Q: The target is an anti-anti-sigma regulatory factor from Micromonosporaceae.

Target sequence: MPQTSDRQPSLVDIERGDDGTLVVVPHGTVGAEHAGPLRRILVQAFRRERPSLVILDLADVAAVDPINLGTLIAAGEIAADQRVPIYYDNPPPILAGQLAAAGIPHQHVRTTDS

Starting minibinder: SEAEKRALAAQVISSIKKHVKAEIAGASPEERERILSEARIQLRAALRNYMGSEEAVERRVEEIVREIVSQ

Folding the sequences together gives this model.
């Protein structure tokens, strides 16, 4: 059983809502060692679970390795193909720029600053 | 800029090749096929933003996959 002490949290938290909403919350620097797990969470969820809404909560992300950026981009492609709404919430400025350069539509990126 | 988009795509593709190759090295045949199927999706997404046609994207994706599995 995970301890309740305030040790460093896992890098990616996942929450599934009662209506099929999927919230994925990466934390800190999402390094290359997490590429497989992150890819499986996102790509397989679309293939098997068919979520009704996907939220990528990026507020606590410091940086992402290019492999994980590729996974975030791929999630957008799959969501568009399945007509599933997807949002990239509160990416830090560098990541927001990377998402824009990769072609993620501005309306899919949500910020509390705007 | 176009140069920034091209550099980003190159970085993403290089990382995909490296990590997928390592991941399939210890994988069962069934896991390998799943990993490669997922990799094709990532590669397609990374290439589509700067390549001119879907046919070119698909050819490049399969070329990269062959490179991944040939080692």
């Amino acid at each position: 059983m995970p301890q309740t002490s305030d040790r460093q949290p896992s890098l990616v938290d996942i929450e599934r809502g009662d209506d099929g909403t999927l919230v994925v919350v990466p934390h800190g620097t999402v390094g290359a060692e997490h590429a497989g797990p992150l890819r499986r969470i996102l790509v397989q969820a679309f293939r098997r679970e068919r979520p009704s809404l996907v939220i990528l909560d990026l507020a606590d992300v410091a940086a992402v390795d290019p492999i994980n950026l590729g996974t975030l981009i791929a999630a957008g492609e799959i969501a568009a193909d399945q007509r599933v709404p997807i949002y990239y919430d509160n990416p830090p400025p560098i990541l927001a720029g990377q998402l824009a350069a990769a072609g993620i539509p501005h309306q899919h990126v949500r910020t509390t600053d705007s | 800029s176009e140069a920034e988009k091209r550099a980003l795509a190159a970085q993403v593709i290089s990382s995909i090749k490296k990590h997928v190759k390592a991941e399939i090295a210890g994988a069962s045949p069934e896991e390998r096929e799943r990993i490669l199927s997922e990799a094709r999706i990532q590669l397609r997404a990374a290439l589509r933003n700067y390549m001119g046609s879907e046919e070119a994207v698909e050819r490049r994706v399969e070329e990269i996959v062959r490179e991944i599995v040939s080692q």

A: All structures and binding effects here are predictions and may be mistaken.

Q: Is binding lost with the binder edits p.Ala45Pro and p.Arg48Phe?

A: Yes, predicted binding declines. In the parent's second helix, Ala45 rests against target Ile73 and Ala74, and Arg48 forms a salt bridge with target Glu77. The candidate cannot be placed confidently. Proline may distort the helix, and phenylalanine cannot pair with a charge.

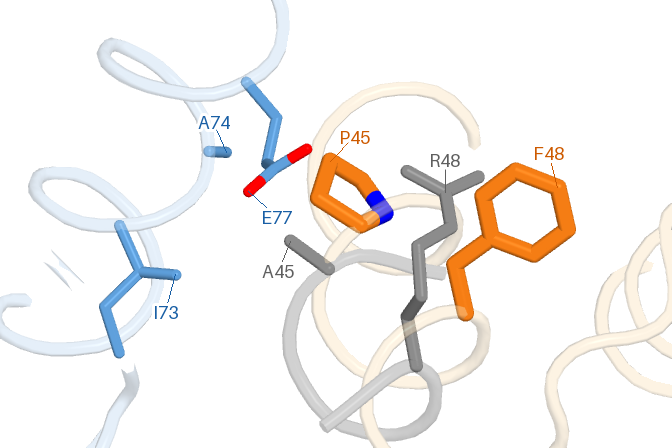
p.Ala45Pro and p.Arg48Phe beside target Ile73, Ala74 and Glu77, with old side chains gray, new ones orange and target residues blue. These views use one predicted model apiece and draw its polar contacts as dashes; some don't hold up in repeat predictions, and the text doesn't count them.

Q: What's the verdict on p.Arg34His?

A: Neutral, with predicted binding about the same. Histidine removes a positive charge near target Arg40 but finds no steady partner on the second helix's behalf, and binder Gln42 loses its packing against target Arg39. The parent stays.

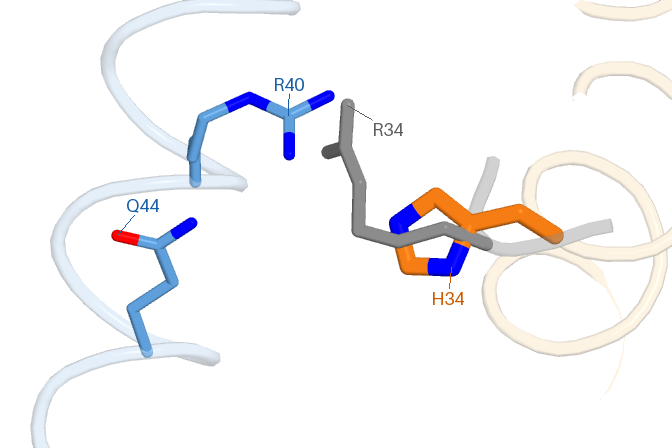
p.Arg34His with target Arg40 and Gln44.

Q: State whether p.Ala45Val with p.Asn49Glu is favourable or unfavourable for binding.

A: Unfavourable, as modelled, and the binding position is uncertain. Valine may crowd target Ile73 and Ala74. Glutamate cannot donate a hydrogen bond, as binder Asn49 can, to the backbone of target Ala101.

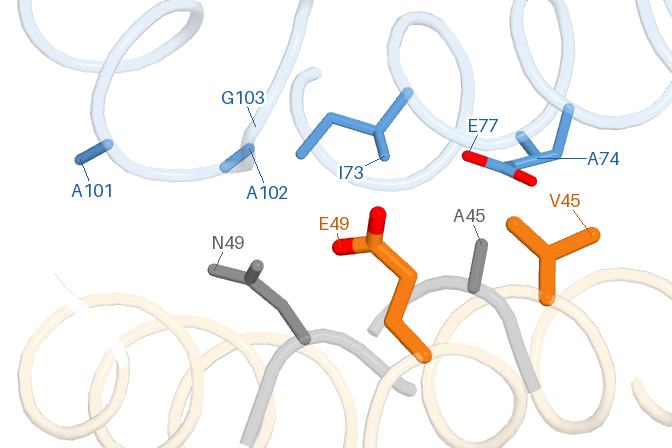
p.Ala45Val and p.Asn49Glu with target Ile73, Ala74 and Ala101.

Q: How do p.Ile16Phe and p.Glu23Tyr alter the way the binder recognises the target?

A: Predicted recognition worsens sharply, leaving no reliable pose. In the parent's first helix, Ile16 touches target Ile67, while Glu23 pairs with target Arg39 and Arg40. Added bulk, lost charge or both could be responsible.

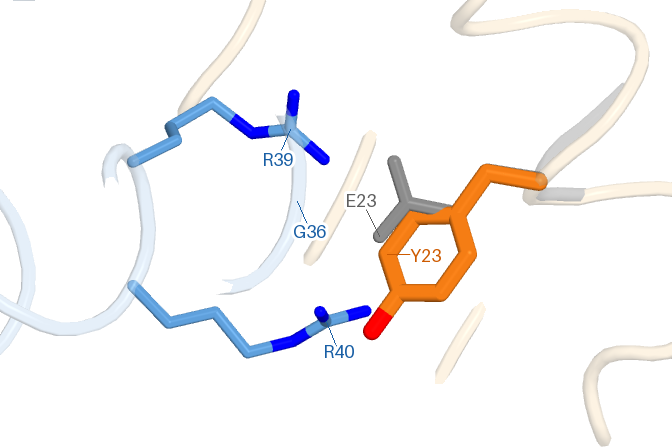
p.Glu23Tyr, overlaid on the parent's pose, with target Gly36, Arg39 and Arg40.

Q: Is the p.His19Gln variant predicted to be the better binder here?

A: No, predicted worse. The first helix's His19 lies against target Ala32 and Ile67. With glutamine the placement becomes doubtful, suggesting that a flexible amide replaces the ring poorly.

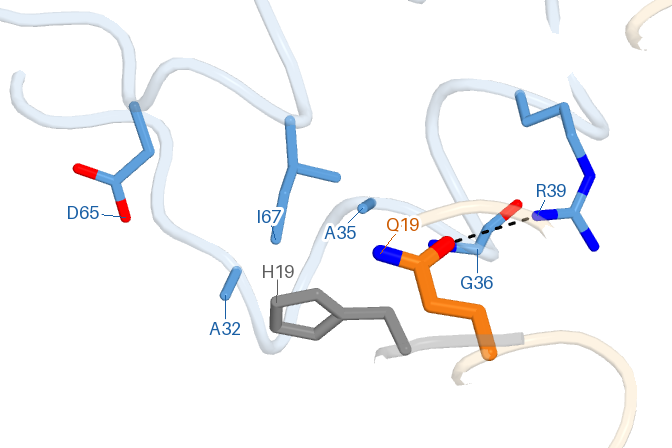
p.His19Gln with target Ala32 and Ile67.

Q: Do p.Glu38Asp and p.Ile41Glu cost us anything in binding?

A: Yes, predicted binding falls, with no dependable pose. On the second helix, Glu38 packs against target Val43, pairs with Arg39 and hydrogen-bonds to Gln44, while Ile41 meets target Ile78. Aspartate may fall short, and glutamate puts charge beside a nonpolar partner.

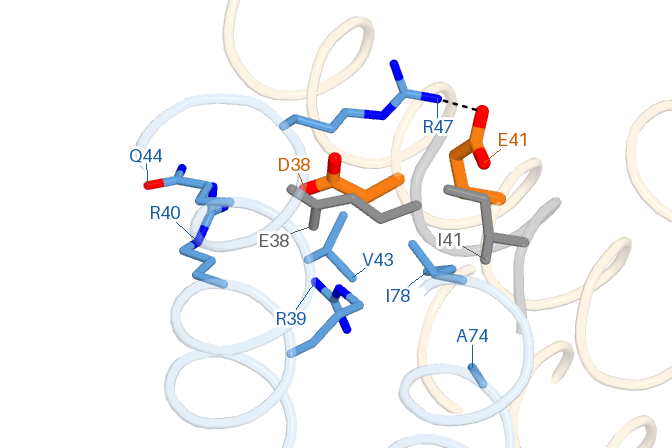
p.Glu38Asp and p.Ile41Glu with target Arg39, Val43, Gln44 and Ile78.

Q: Is binding lost with p.Val12Ile and p.Ser15Ala?

A: No, a large gain is predicted. On the first helix, Val12 only grazes target Pro66, Leu69 and Gly70, whereas the longer isoleucine packs against Leu69. Ala15 keeps serine's contacts with target Pro66 and Ile67, and plausibly suits both this nonpolar patch and the helix better. Either edit could matter, and both enter the new parent.

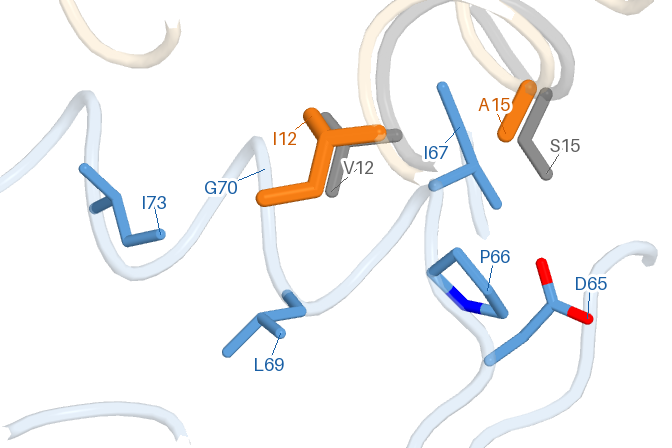
p.Val12Ile and p.Ser15Ala with target Pro66, Ile67, Leu69 and Gly70.

Q: What's the verdict on p.His19Met with p.Gln42Asp?

A: Unfavourable, with much weaker predicted binding and an unresolved pose. The binder gives up its His19 ring and the second helix's Gln42, which hydrogen-bonds to target Thr71. Aspartate may be too short or too charged for that spot.

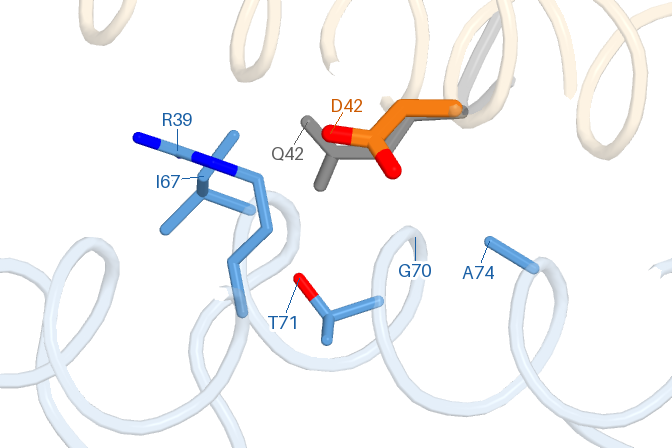
p.Gln42Asp, overlaid on the parent's pose, with target Arg39, Thr71 and Ala74.

Q: State whether p.Lys5Arg with p.Arg48Lys is favourable or unfavourable.

A: Unfavourable, by prediction. Position 5, early in the first helix, still touches target Ala101, and Lys48 retains the salt bridge to target Glu77. However, binder Asn49 loses its hold on target Ala101 and Ala102, so preserving charge may not preserve the neighbouring fit.

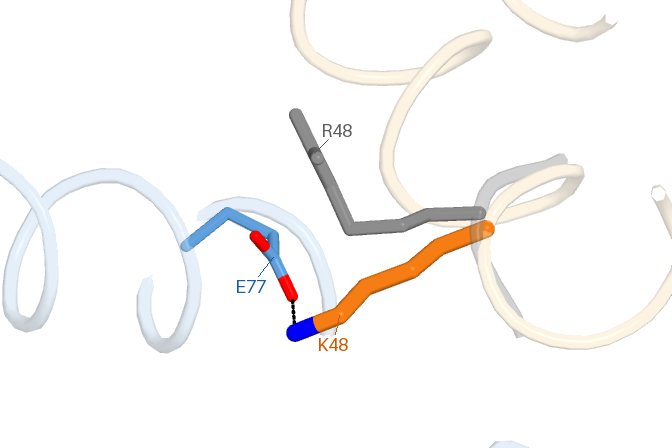
p.Arg48Lys with target Glu77.

Q: How does p.Lys5Tyr alter recognition?

A: It worsens greatly in the model. Tyrosine reaches target Ala102 as well as Ala101, but binder Leu8 loses both, and binder Asn49's backbone hydrogen bond shifts from Ala101 to Ala102. The ring seems to displace useful contacts.

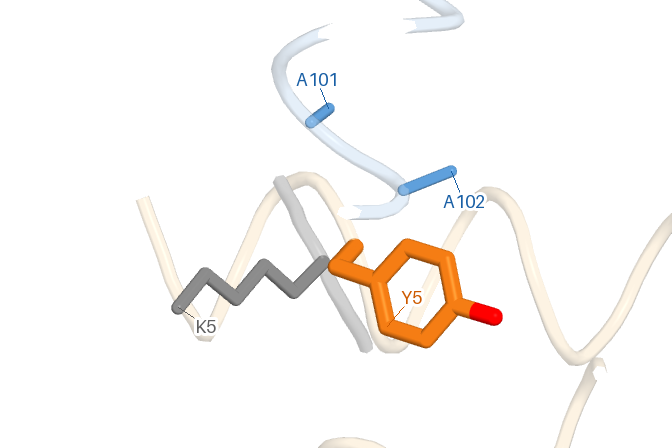
p.Lys5Tyr with target Ala101 and Ala102.

Q: Is p.Ala45Val alone predicted to give a better binder?

A: No, predicted far worse. Valine touches target Glu77 instead of Ile73 and Ala74, and binder Asn49 loses target Ala101 and Ala102. A branched side chain probably cannot sit as close as alanine.

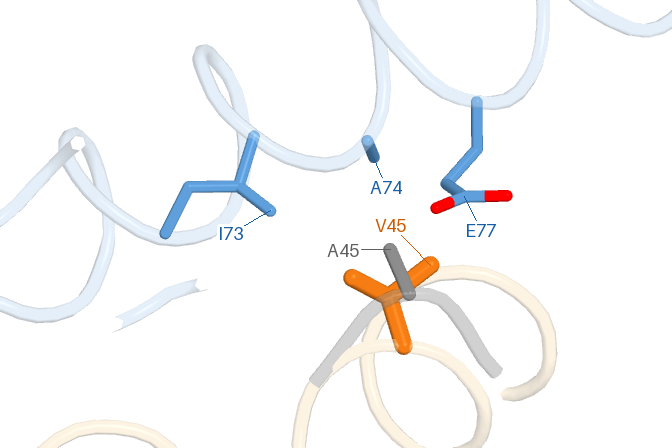
p.Ala45Val with target Ile73, Ala74 and Glu77.

Q: Do p.Glu23Asn and p.Glu38Gln cost us anything?

A: Yes, the predicted loss is large, and no convincing pose emerges. Both binder glutamates form salt bridges with target Arg39, which neutral amides cannot do. That arginine likely needs at least one acidic partner.

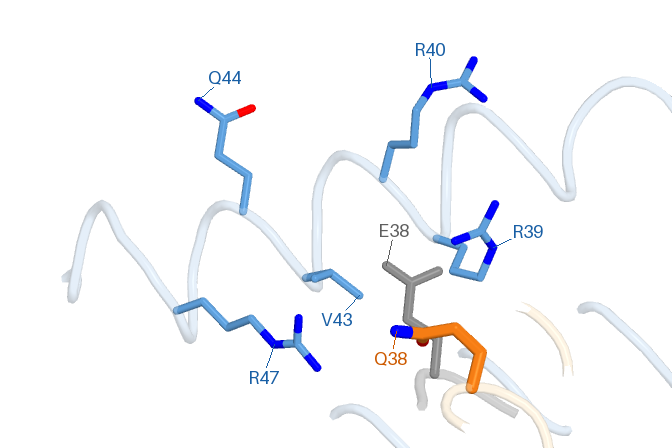
p.Glu38Gln with target Arg39, Val43 and Gln44.

Q: Is binding lost with p.Gln42Leu?

A: No, predicted binding improves. The hydrogen bond to target Thr71 gives way to packing against target Arg39, Gly70, Thr71 and Ala74. Nonpolar filling appears more valuable here than the polar bond. This candidate becomes the parent.

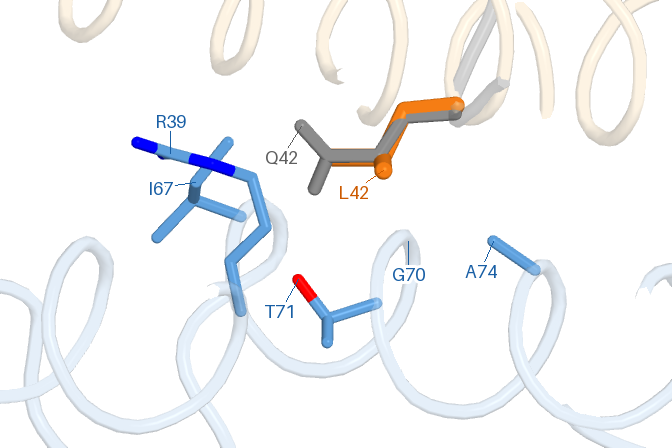
p.Gln42Leu with target Arg39, Gly70, Thr71 and Ala74.

Q: What's the verdict on p.Ala15Gly?

A: Unfavourable, with far weaker predicted binding. Alanine nestles against target Pro66 and Ile67, while glycine merely brushes Ile67. Binder Ile12 gains target Gly70, but binder Leu8 loses target Ala101. Removing the methyl probably leaves a gap and loosens the helix.

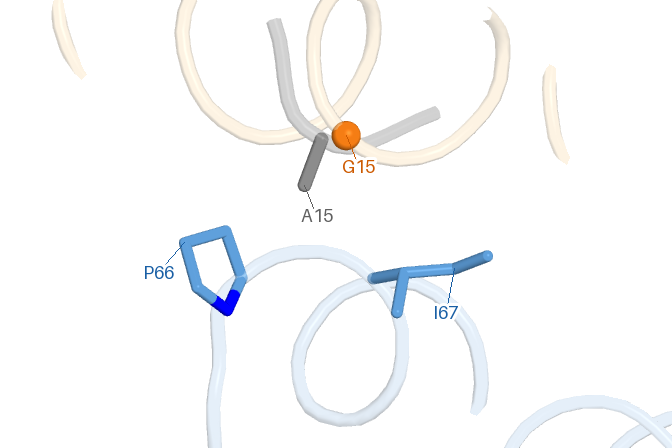
p.Ala15Gly with target Pro66 and Ile67.

Q: State whether p.Leu8Lys with p.Arg34Glu is favourable or unfavourable.

A: Unfavourable, as computed. The first helix's Leu8 contacts target Leu69, Gln98, Ala101 and Ala102, and lysine keeps only Leu69. Binder Glu34 gains a hydrogen bond to target Gln44, apparently too little to compensate.

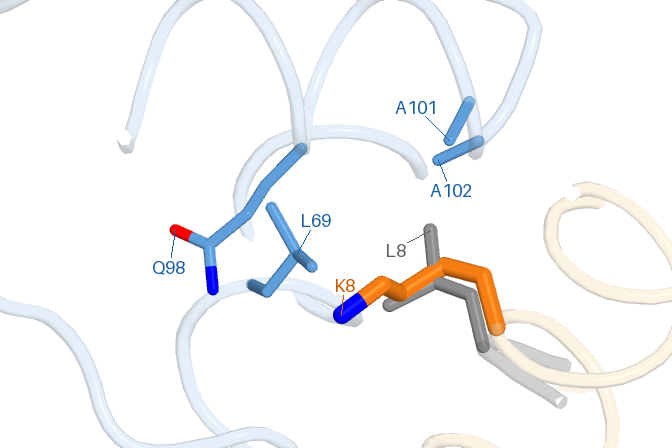
p.Leu8Lys with target Leu69, Gln98, Ala101 and Ala102.

Q: How do p.Ile16Glu and p.Ile41Val alter recognition?

A: Predicted recognition is much poorer. Glu16 hardly reaches target Ile67, and Val41 trades target Ile78 for Val43. Binder Ile12, Glu38 and Leu42 pick up contacts while Leu8 and Ala15 shed some, suggesting a shifted fit once both isoleucines are gone.

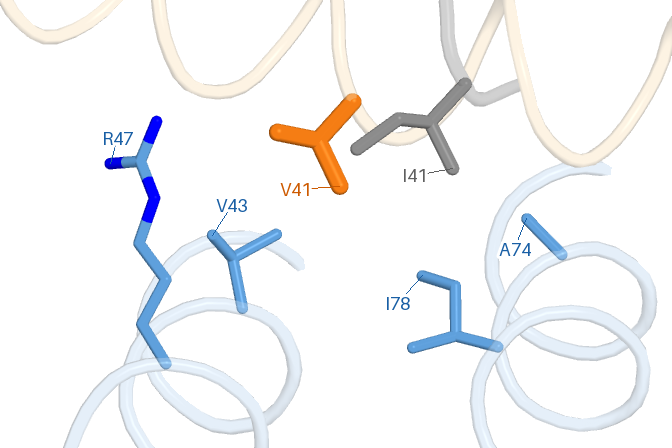
p.Ile41Val with target Val43 and Ile78.

Q: Is the candidate with p.Glu4Tyr and p.Ile35Phe predicted to be the better binder?

A: Yes, predicted better, and both edits are kept. Near the first helix's start, Glu4 has no steady partner, whereas tyrosine lies against target Ala101, although binder Leu8 loses target Ala102. On the second helix, Phe35 only skims target Arg39, as isoleucine does. The contacts point to tyrosine, but neither edit is tested alone.

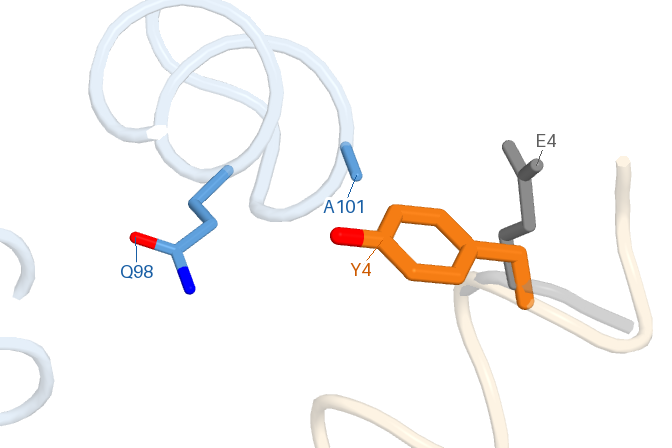
p.Glu4Tyr with target Gln98 and Ala101.

Q: Which design is best overall?

A: That last candidate, carrying p.Glu4Tyr, p.Val12Ile, p.Ser15Ala, p.Ile35Phe and p.Gln42Leu. It is predicted to bind far better than the start, with a confidently modelled interface.

Final sequence: SEAYKRALAAQIISAIKKHVKAEIAGASPEERERFLSEARILLRAALRNYMGSEEAVERRVEEIVREIVSQ

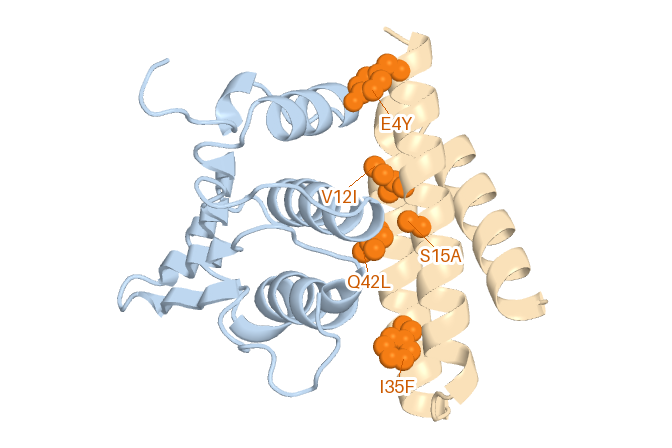
The final complex, with the target pale blue, the binder pale orange and side chains that differ from the start as orange spheres.

Q: What does this target want from a binder?

A: The predictions favour close nonpolar packing from both helices. Binder Leu8 and Ile12 meet target Leu69, Ile16 and the His19 ring meet target Ile67, Ile41 meets target Ile78, and Leu42 fits between target Arg39 and Ala74. Binder positions 15 and 45 suit small alanines, while Tyr4 and Lys5 flank target Ala101.

Around that core, they favour acidic binder residues at 23 and 38 for target Arg39, arginine at 48 for target Glu77, and asparagine at 49 for the target's Ala101 backbone.

They argue against glycine at binder position 15, valine at 45, tyrosine at 5 and glutamine at 19. Charges at 8, 16, 41 or 42 also look unhelpful, though that evidence, like the case for the charged partners, comes from paired edits.